User: The target is a YCII-related domain-containing protein from a Deltaproteobacteria bacterium, possibly just one domain of it. The site is a helix and the strands beside it, and the binder is a nanobody.

Target: MKFMLLIVGGDPDLPQPSEAQMGSMLAQFQQIGADLTAQGKLVHSARLRPNAEAKTVKLAGDGKRVIVDGPFTETKEAVGGYYLGDFVSEAEAIEWARRFPPFFHIEVRQVWEM

Starting binder: EVQLVESGGGLVQPGGSLRLSCTTSTSISSFQVMGWYRQAPGKQRELVASIISDGRTYYADSMKGRFTISRDNARNTVFLEMNNLTTEDTAVYYCNAATWEDSFTLIQYWGQGTQVTVSS

Here is the predicted structure of the unmutated complex.
């Protein structure tokens, strides 16, 4: 079963990492990716560019597409990266999600197998 | 350009042993994970064994105790020692290497594969 682990940043209620914590955070993300890969569970992963570089192609009220700056949501919270993994269950995916640094929320969502 | 070249495959009798080698065109220390996968006809590619840059190893349950993965950094080579082979081990064996690029993007490299045939 494939699950997307979405790395969600920007919640003002979460702690902000120090410069030292930012350096160790990269290594923590890479270690999770290495562990998933070593177990044959990692399908893809990537870090996204900053929210300010995002564009949203919205539907307008007349059904036409309008391009706006920023990610889809109007809140500060946005996806900054993802891991796509192959897991035996949702429970396993959630246990892997618990390993991420405490500066992000992790959204766990199953991918349709089409 | 990264290239992975497998060798050591061939025909072997049941109960026999083989040692597969995978040599990389770049320093093996540049990869976070290296491993061996196999694919039998009509089946999905499956993990056999992997080794992480910190030396930890992982084995698929069906290979545990029969197969050993190791690496030689000086020779840019990863080995798979296969013992007590059965006809069910007949497959193409692929070397795999993975590293993080400049971002969190995972890059995987694959060899062209080496055939292992277990037959009496």

Model: All structures and outcomes here are computed, and none is measured. Numbering runs sequentially along each chain, without an antibody scheme. Edits are always to the binder, and each design is compared with the current lead, initially the starting sequence.

User: How does Ser50→His in CDR2 affect recognition of the target?

Model: Predicted recognition suffers badly. Ser50 sits against target Ala38 and hydrogen-bonds to its backbone, while the histidine version has no reliable docking arrangement. A ring is probably too bulky so close to the helix.

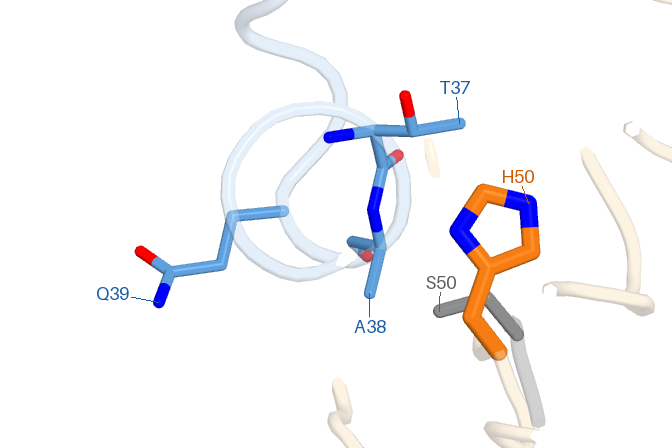
Ser50→His near target Thr37, Ala38 and Gln39, with the old side chain gray, the new one orange and target residues blue. Only one of the repeated predictions is pictured each time, with dashes for its possible hydrogen bonds; some don't hold up in repeat predictions, and the text doesn't count them.

User: Is Arg56→Thr with Trp100→Asn better, worse or a tie?

Model: Far worse, by prediction. In CDR2, Thr56 loses arginine's salt bridge to target Asp35. In CDR3, Asn100 still touches target Gln30, but the binder shifts position. Losing either the charge or the large ring could be responsible.

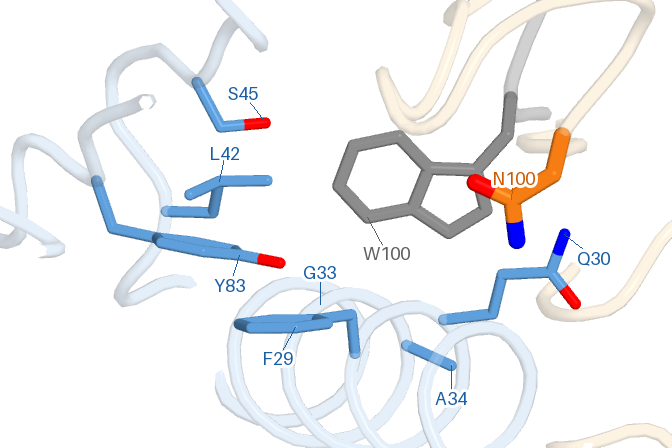
Trp100→Asn amid target Phe29, Gln30, Gly33, Ala34 and Leu42.

User: What happens to binding if we go with Ser50→Asp?

Model: It is expected to get much weaker. Again no dependable pose emerges. Aspartate normally cannot donate a hydrogen bond as serine does, and its charge may be costly to bury against target Ala38.

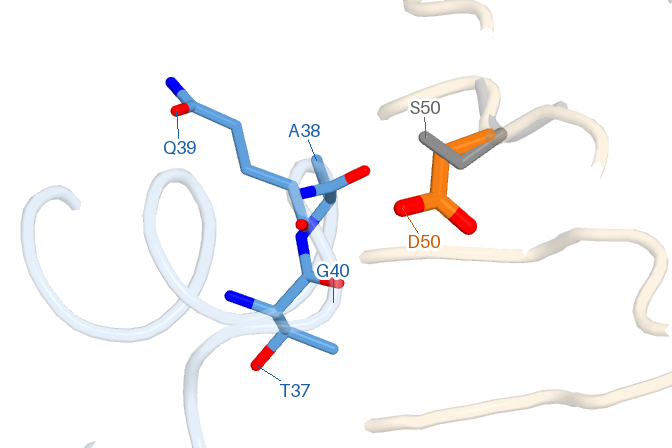
Ser50→Asp laid onto the earlier design's pose, near target Ala38 and Gln39.

User: Briefly, how does Ser103→Phe in CDR3 change binding?

Model: It boosts predicted binding, and this design becomes the current lead. Serine has no lasting contact, whereas phenylalanine rests against target Met25, Leu26, Phe29 and Arg47, with a backbone hydrogen bond to Gln30. Binder Trp100 also gains target Ala34, Thr37 and Leu42, though binder Phe104 gives up Leu26. Covering more nonpolar surface likely explains the gain.

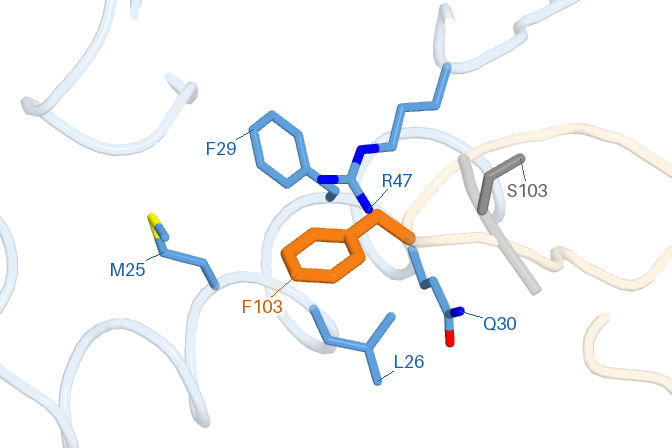
Ser103→Phe near target Met25, Leu26, Phe29 and Arg47, with the old binder laid onto the new pose.

User: Could Asp54→Val in CDR2 give a tighter hold?

Model: No, the modelled hold is much looser. Asp54 only grazes target Gln31, and valine makes no stable contact. Binder Phe103 loses target Phe29 and Arg47, while gaining a backbone-to-backbone bond with Gln30. The local contacts don't explain so large a drop.

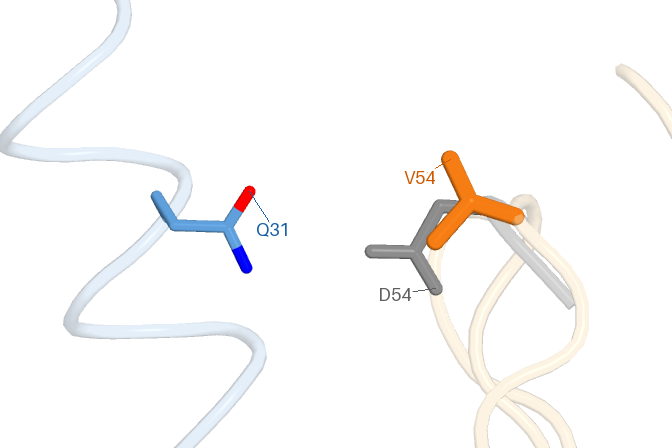
Asp54→Val beside target Gln31.

User: How is recognition with Ile52→Ser and Phe103→Leu?

Model: It suffers greatly in the prediction. Ile52 in CDR2 leans on target Ala38, which serine hardly reaches. Leu103 keeps the backbone bond to target Gln30 but none of the ring's packing, and binder Tyr58 and Trp100 lose helix contacts too. Both edits remove nonpolar bulk, so either may contribute.

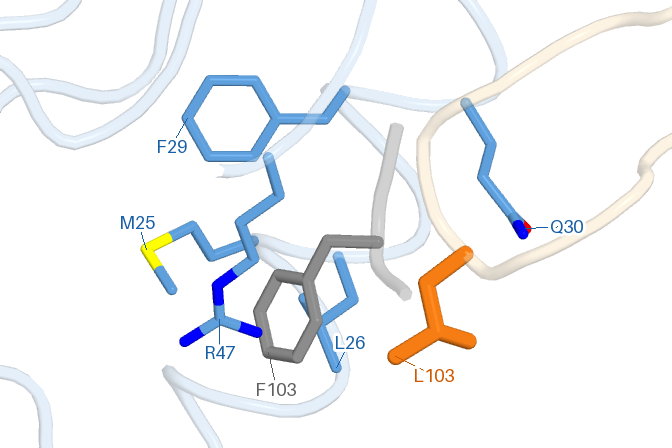
Phe103→Leu near target Met25, Leu26, Phe29, Gln30 and Arg47.

User: How would you tag Phe104→Leu with Gln108→Glu, both in CDR3?

Model: Predicted to be far worse, with no trustworthy pose. Phe104 nestles among target Phe29, Ala46, Arg47, Gly81 and Tyr83, and its backbone bonds to Ser45. Gln108 merely brushes target Val43. The lost ring is the likelier cause, although the added charge isn't tested separately.

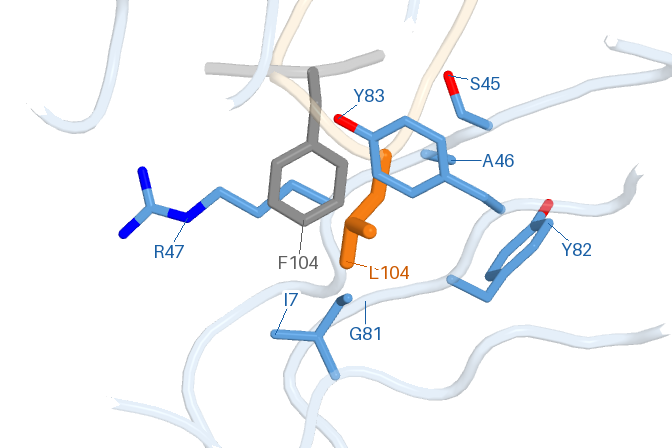
Phe104→Leu laid onto the earlier design's pose, near target Ala46, Arg47, Gly81 and Tyr83.

User: What does Tyr58→Asp in CDR2 do to binding?

Model: Computed binding gets much weaker. Tyrosine covers target Ala38 and Gln39 at the helix end, and with aspartate the binder finds no convincing placement. A short, charged side chain probably makes a poor cover for that surface.

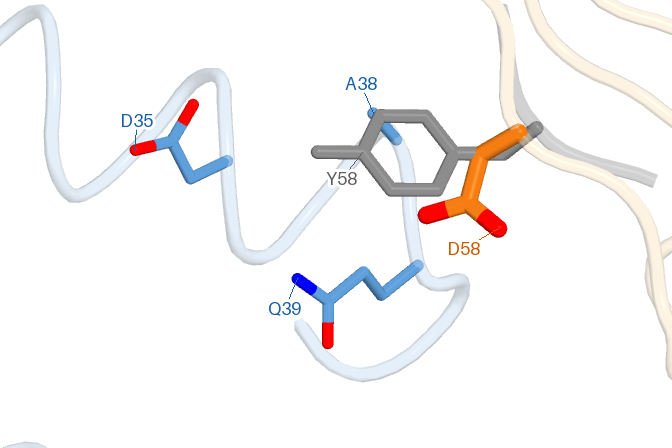
Tyr58→Asp near target Asp35, Ala38 and Gln39.

User: What about Asp54→Glu with Phe103→Leu?

Model: The pair erodes predicted binding. Glu54 skims target Gln31 just as aspartate does. Leu103 keeps target Leu26 and Phe29 but loses Met25 and Arg47, and its backbone bond moves from Gln30 to Tyr83. Binder Trp100 also changes partners. Leucine may suit this spot less well, but it never appears alone.

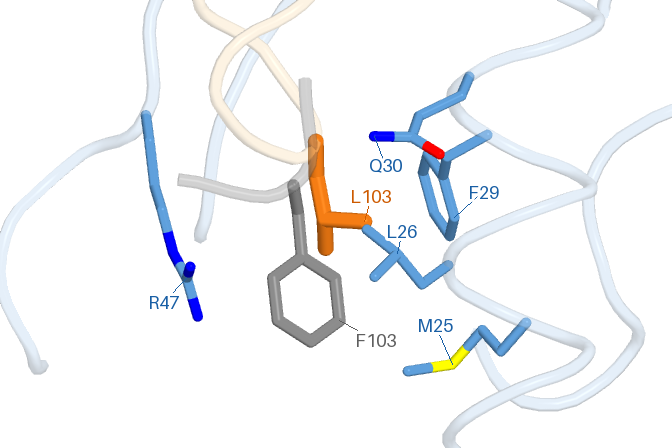
Phe103→Leu beside target Met25, Leu26, Phe29 and Arg47.

User: Could Ile52→Tyr with Asp102→Asn tighten the hold?

Model: Yes, a tighter hold is predicted, making this the current lead. Tyr52 extends beyond target Ala38 to Ala34 and Asp35, and hydrogen-bonds to Asp35. Residue 102 in CDR3 only brushes target Arg47 either way. The contacts point toward tyrosine, though neither edit is isolated. The gain comes despite losses, including binder Arg56's salt bridge and Phe103's contact with target Phe29.

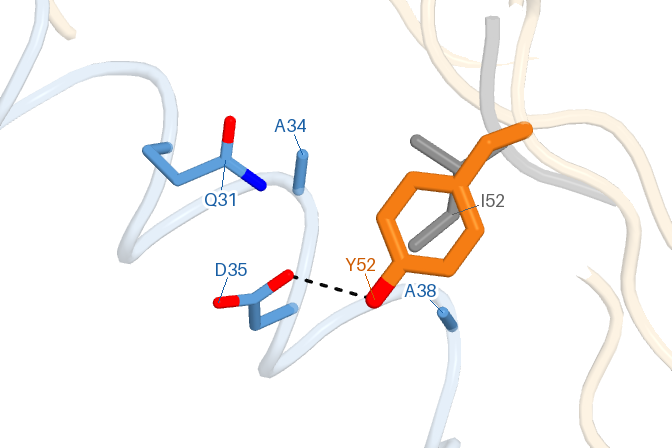
Ile52→Tyr along target Ala34, Asp35 and Ala38.

User: How do Tyr52→Ala and Tyr58→Thr affect recognition?

Model: Modelled recognition suffers severely. Ala52 loses tyrosine's hold on the helix, while Thr58 still meets target Ala38 and Gln39. That suggests position 52 is the larger problem. Binder Arg56 regains its salt bridge to target Asp35, without rescuing the design.

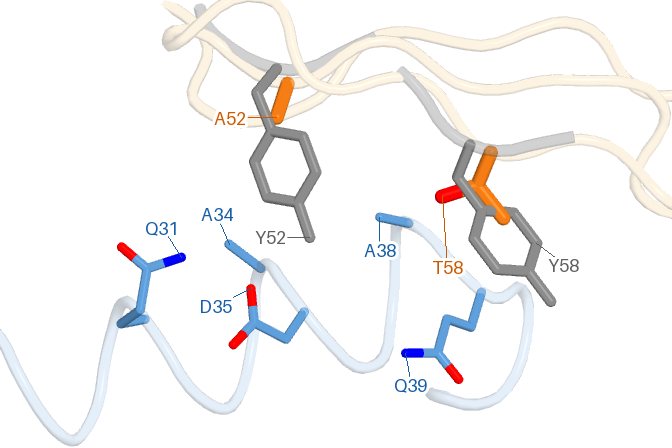
Tyr52→Ala and Tyr58→Thr near target Ala34, Asp35, Ala38 and Gln39.

User: Better, worse or tie for Gln32→His, Thr99→Val, Trp100→Phe and Phe103→Pro together?

Model: Better, as predicted, and all four edits carry into the current lead. In CDR1, His32 turns a glancing touch on target Gln30 into packing and a hydrogen bond. Residue 99 has no persistent contact before or after. Phe100 keeps target Gly33, Ala34 and Leu42 but releases Gln30 and Thr37. Pro103 keeps target Leu26 and Arg47, losing the backbone bond to Gln30. Histidine may take over at Gln30 while proline stiffens the loop, but the credit can't be divided.

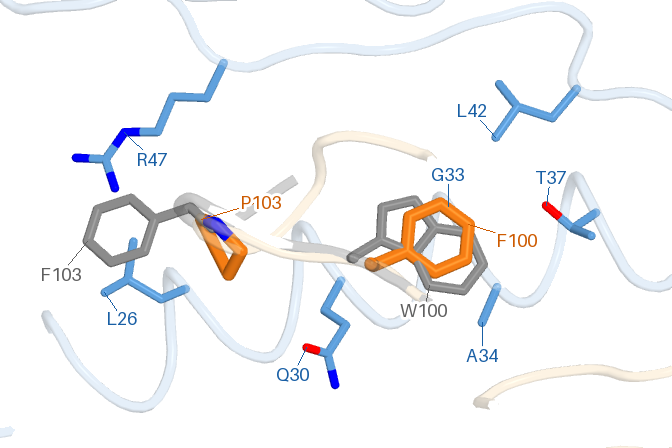
Trp100→Phe and Phe103→Pro near target Leu26, Gly33, Ala34, Leu42 and Arg47.

User: What happens if we go with Tyr58→Met?

Model: Predicted binding is roughly unchanged, so the current lead keeps tyrosine. Methionine lies on the same target residues, Ala38 and Gln39. A sizeable uncharged side chain seems sufficient here, even without a ring.

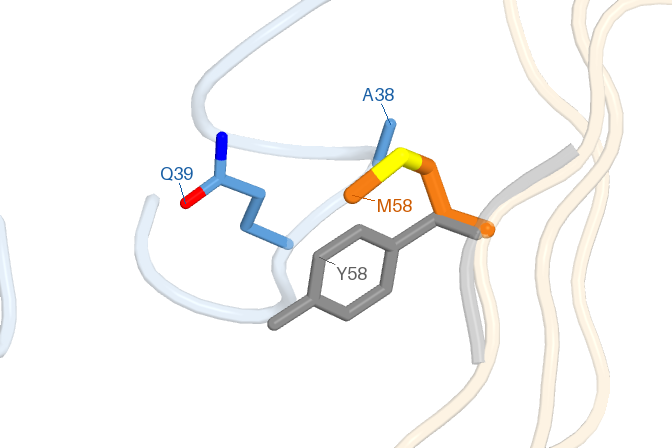
Tyr58→Met against target Ala38 and Gln39.

User: How do His32→Asn, Tyr52→Leu, Tyr58→Asn and Asn102→Asp change binding?

Model: They sharply erode computed binding. Asn32 loses the hydrogen bond to target Gln30, Leu52 loses target Asp35, and Asn58 loses target Gln39. Asp102 lacks the backbone bond that Asn102 makes to target Arg47 in the current lead. Binder Thr105 and Leu106 also lose bonds to the strand. Arg56's salt bridge returns, but the scattered losses apparently outweigh it.

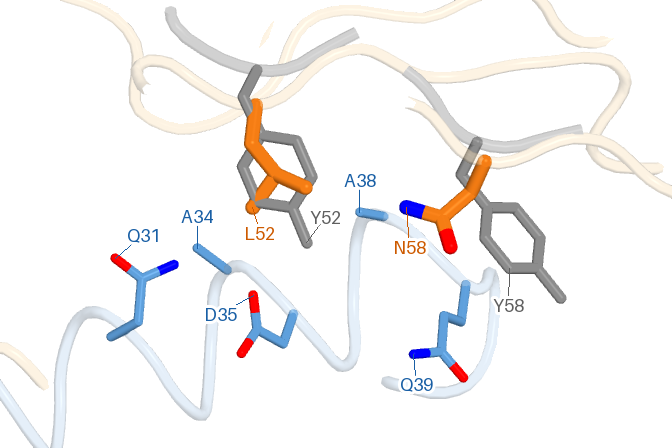
Tyr52→Leu and Tyr58→Asn near target Ala34, Asp35, Ala38 and Gln39.

User: Could Val33→Tyr with Tyr52→Leu give a tighter hold?

Model: No, a far looser one is expected, and the pose becomes uncertain. Binder Val33 in CDR1 fits against target Ala34, Thr37 and Ala38, where tyrosine may be too large. Leu52 also lacks the hydroxyl to bond with target Asp35, so both edits are suspect.

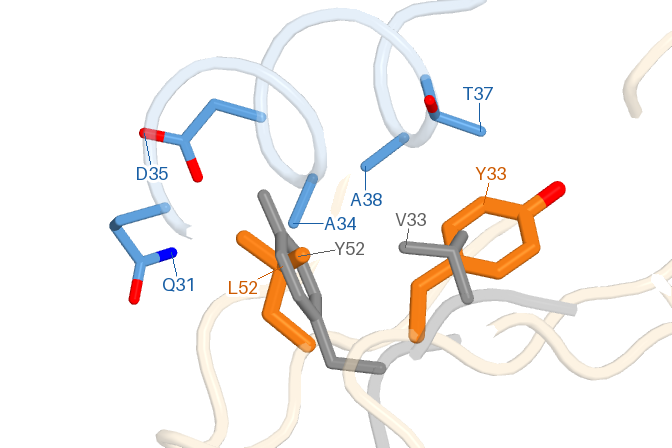
Tyr52→Leu and Val33→Tyr near target Ala34, Asp35, Thr37 and Ala38.

User: What is the effect on recognition of Tyr52→Gln, Arg56→Lys, Asn102→Asp and Leu106→Asn?

Model: It suffers heavily in the model. Gln52 hydrogen-bonds to target Gln31 and Asp35 and still packs on the helix, while Lys56, like arginine, remains peripheral. Asp102 touches target Arg47 without the backbone bond. In CDR3, Asn106 stays on target Leu42 but loses leucine's backbone bonds to Ser45. Weaker pairing with the strand may outweigh the extra hydrogen bond on the helix.

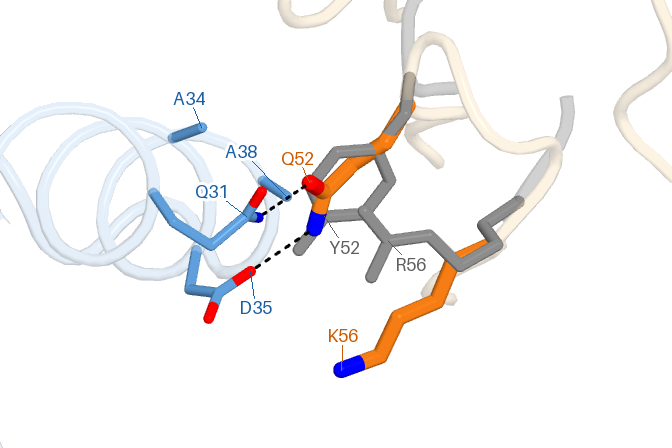
Tyr52→Gln and Arg56→Lys near target Gln31, Ala34, Asp35 and Ala38.

User: Which tag fits Phe100→Leu, Pro103→Asp, Phe104→Tyr and Leu106→Arg?

Model: Worse, according to the prediction. Leu100 trades target Leu42 for Gln30, Asp103 loses target Leu26, and Tyr104 preserves phenylalanine's contacts. Arg106 hydrogen-bonds to target Thr37 and the Leu42 backbone but lets go of Ser45. Binder Thr105 loses target Ala46 and Arg47 as well. Again the new polar contacts seem not to repay a loosened strand.

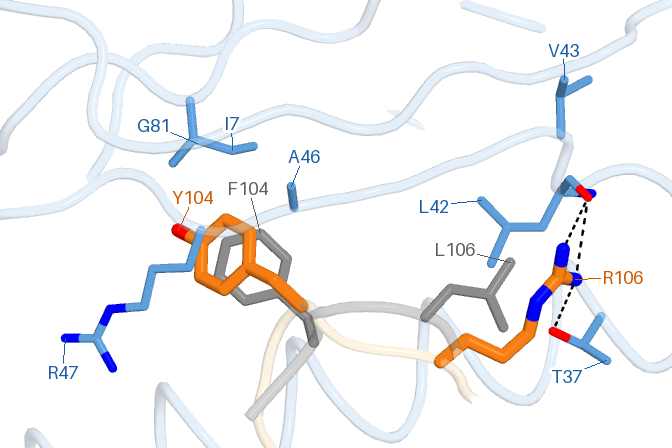
Phe104→Tyr and Leu106→Arg near target Thr37, Leu42, Ala46, Arg47 and Gly81.

User: Which design comes out best overall?

Model: The one carrying Gln32→His, Ile52→Tyr, Thr99→Val, Trp100→Phe, Asp102→Asn and Ser103→Pro relative to the start. It is predicted to bind far better than the starting nanobody, with a confidently modelled interface.

Final binder: EVQLVESGGGLVQPGGSLRLSCTTSTSISSFHVMGWYRQAPGKQRELVASIYSDGRTYYADSMKGRFTISRDNARNTVFLEMNNLTTEDTAVYYCNAAVFENPFTLIQYWGQGTQVTVSS

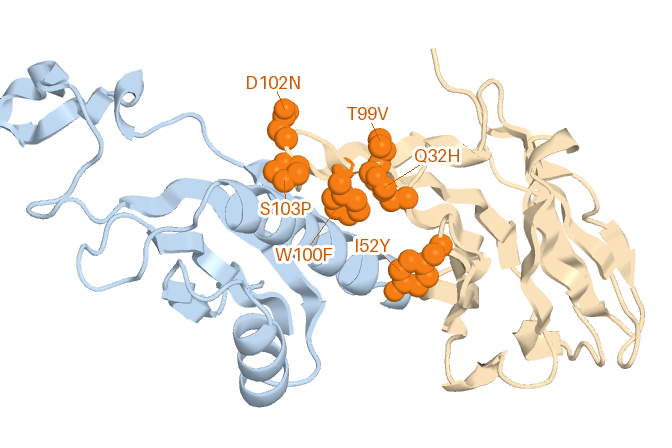
The whole final complex, with the target pale blue, the binder pale orange and side chains that differ from the start as orange spheres.

User: So what does this target want from a binder?

Model: The predictions favor a close fit over the helix together with backbone bonds to the neighbouring strand. Around target Ala38, they favor a small hydrogen-bond donor at binder position 50, compact valine at 33, and tyrosine or methionine at 58, with framework Leu47 against target Gln39 and Gly40. Binder Tyr52 offers both packing and a bond to target Asp35, and His32 does the same for target Gln30.

In CDR3, the favored designs have aromatic residues at 100 and 104, and phenylalanine or proline at 103 over target Leu26. Binder Asn102, Phe104, Thr105 and Leu106 hydrogen-bond along target Ser45 to Arg47, with Leu106 also covering Leu42.

The predictions argue against histidine or aspartate at binder position 50, aspartate at 58 and valine at 54. Less certainly, since these edits come in groups, they disfavor shrinking 52, enlarging 33, removing the ring at 104 or making 106 polar. Extra hydrogen bonds or a restored salt bridge do not rescue predicted binding when helix packing or strand pairing is lost.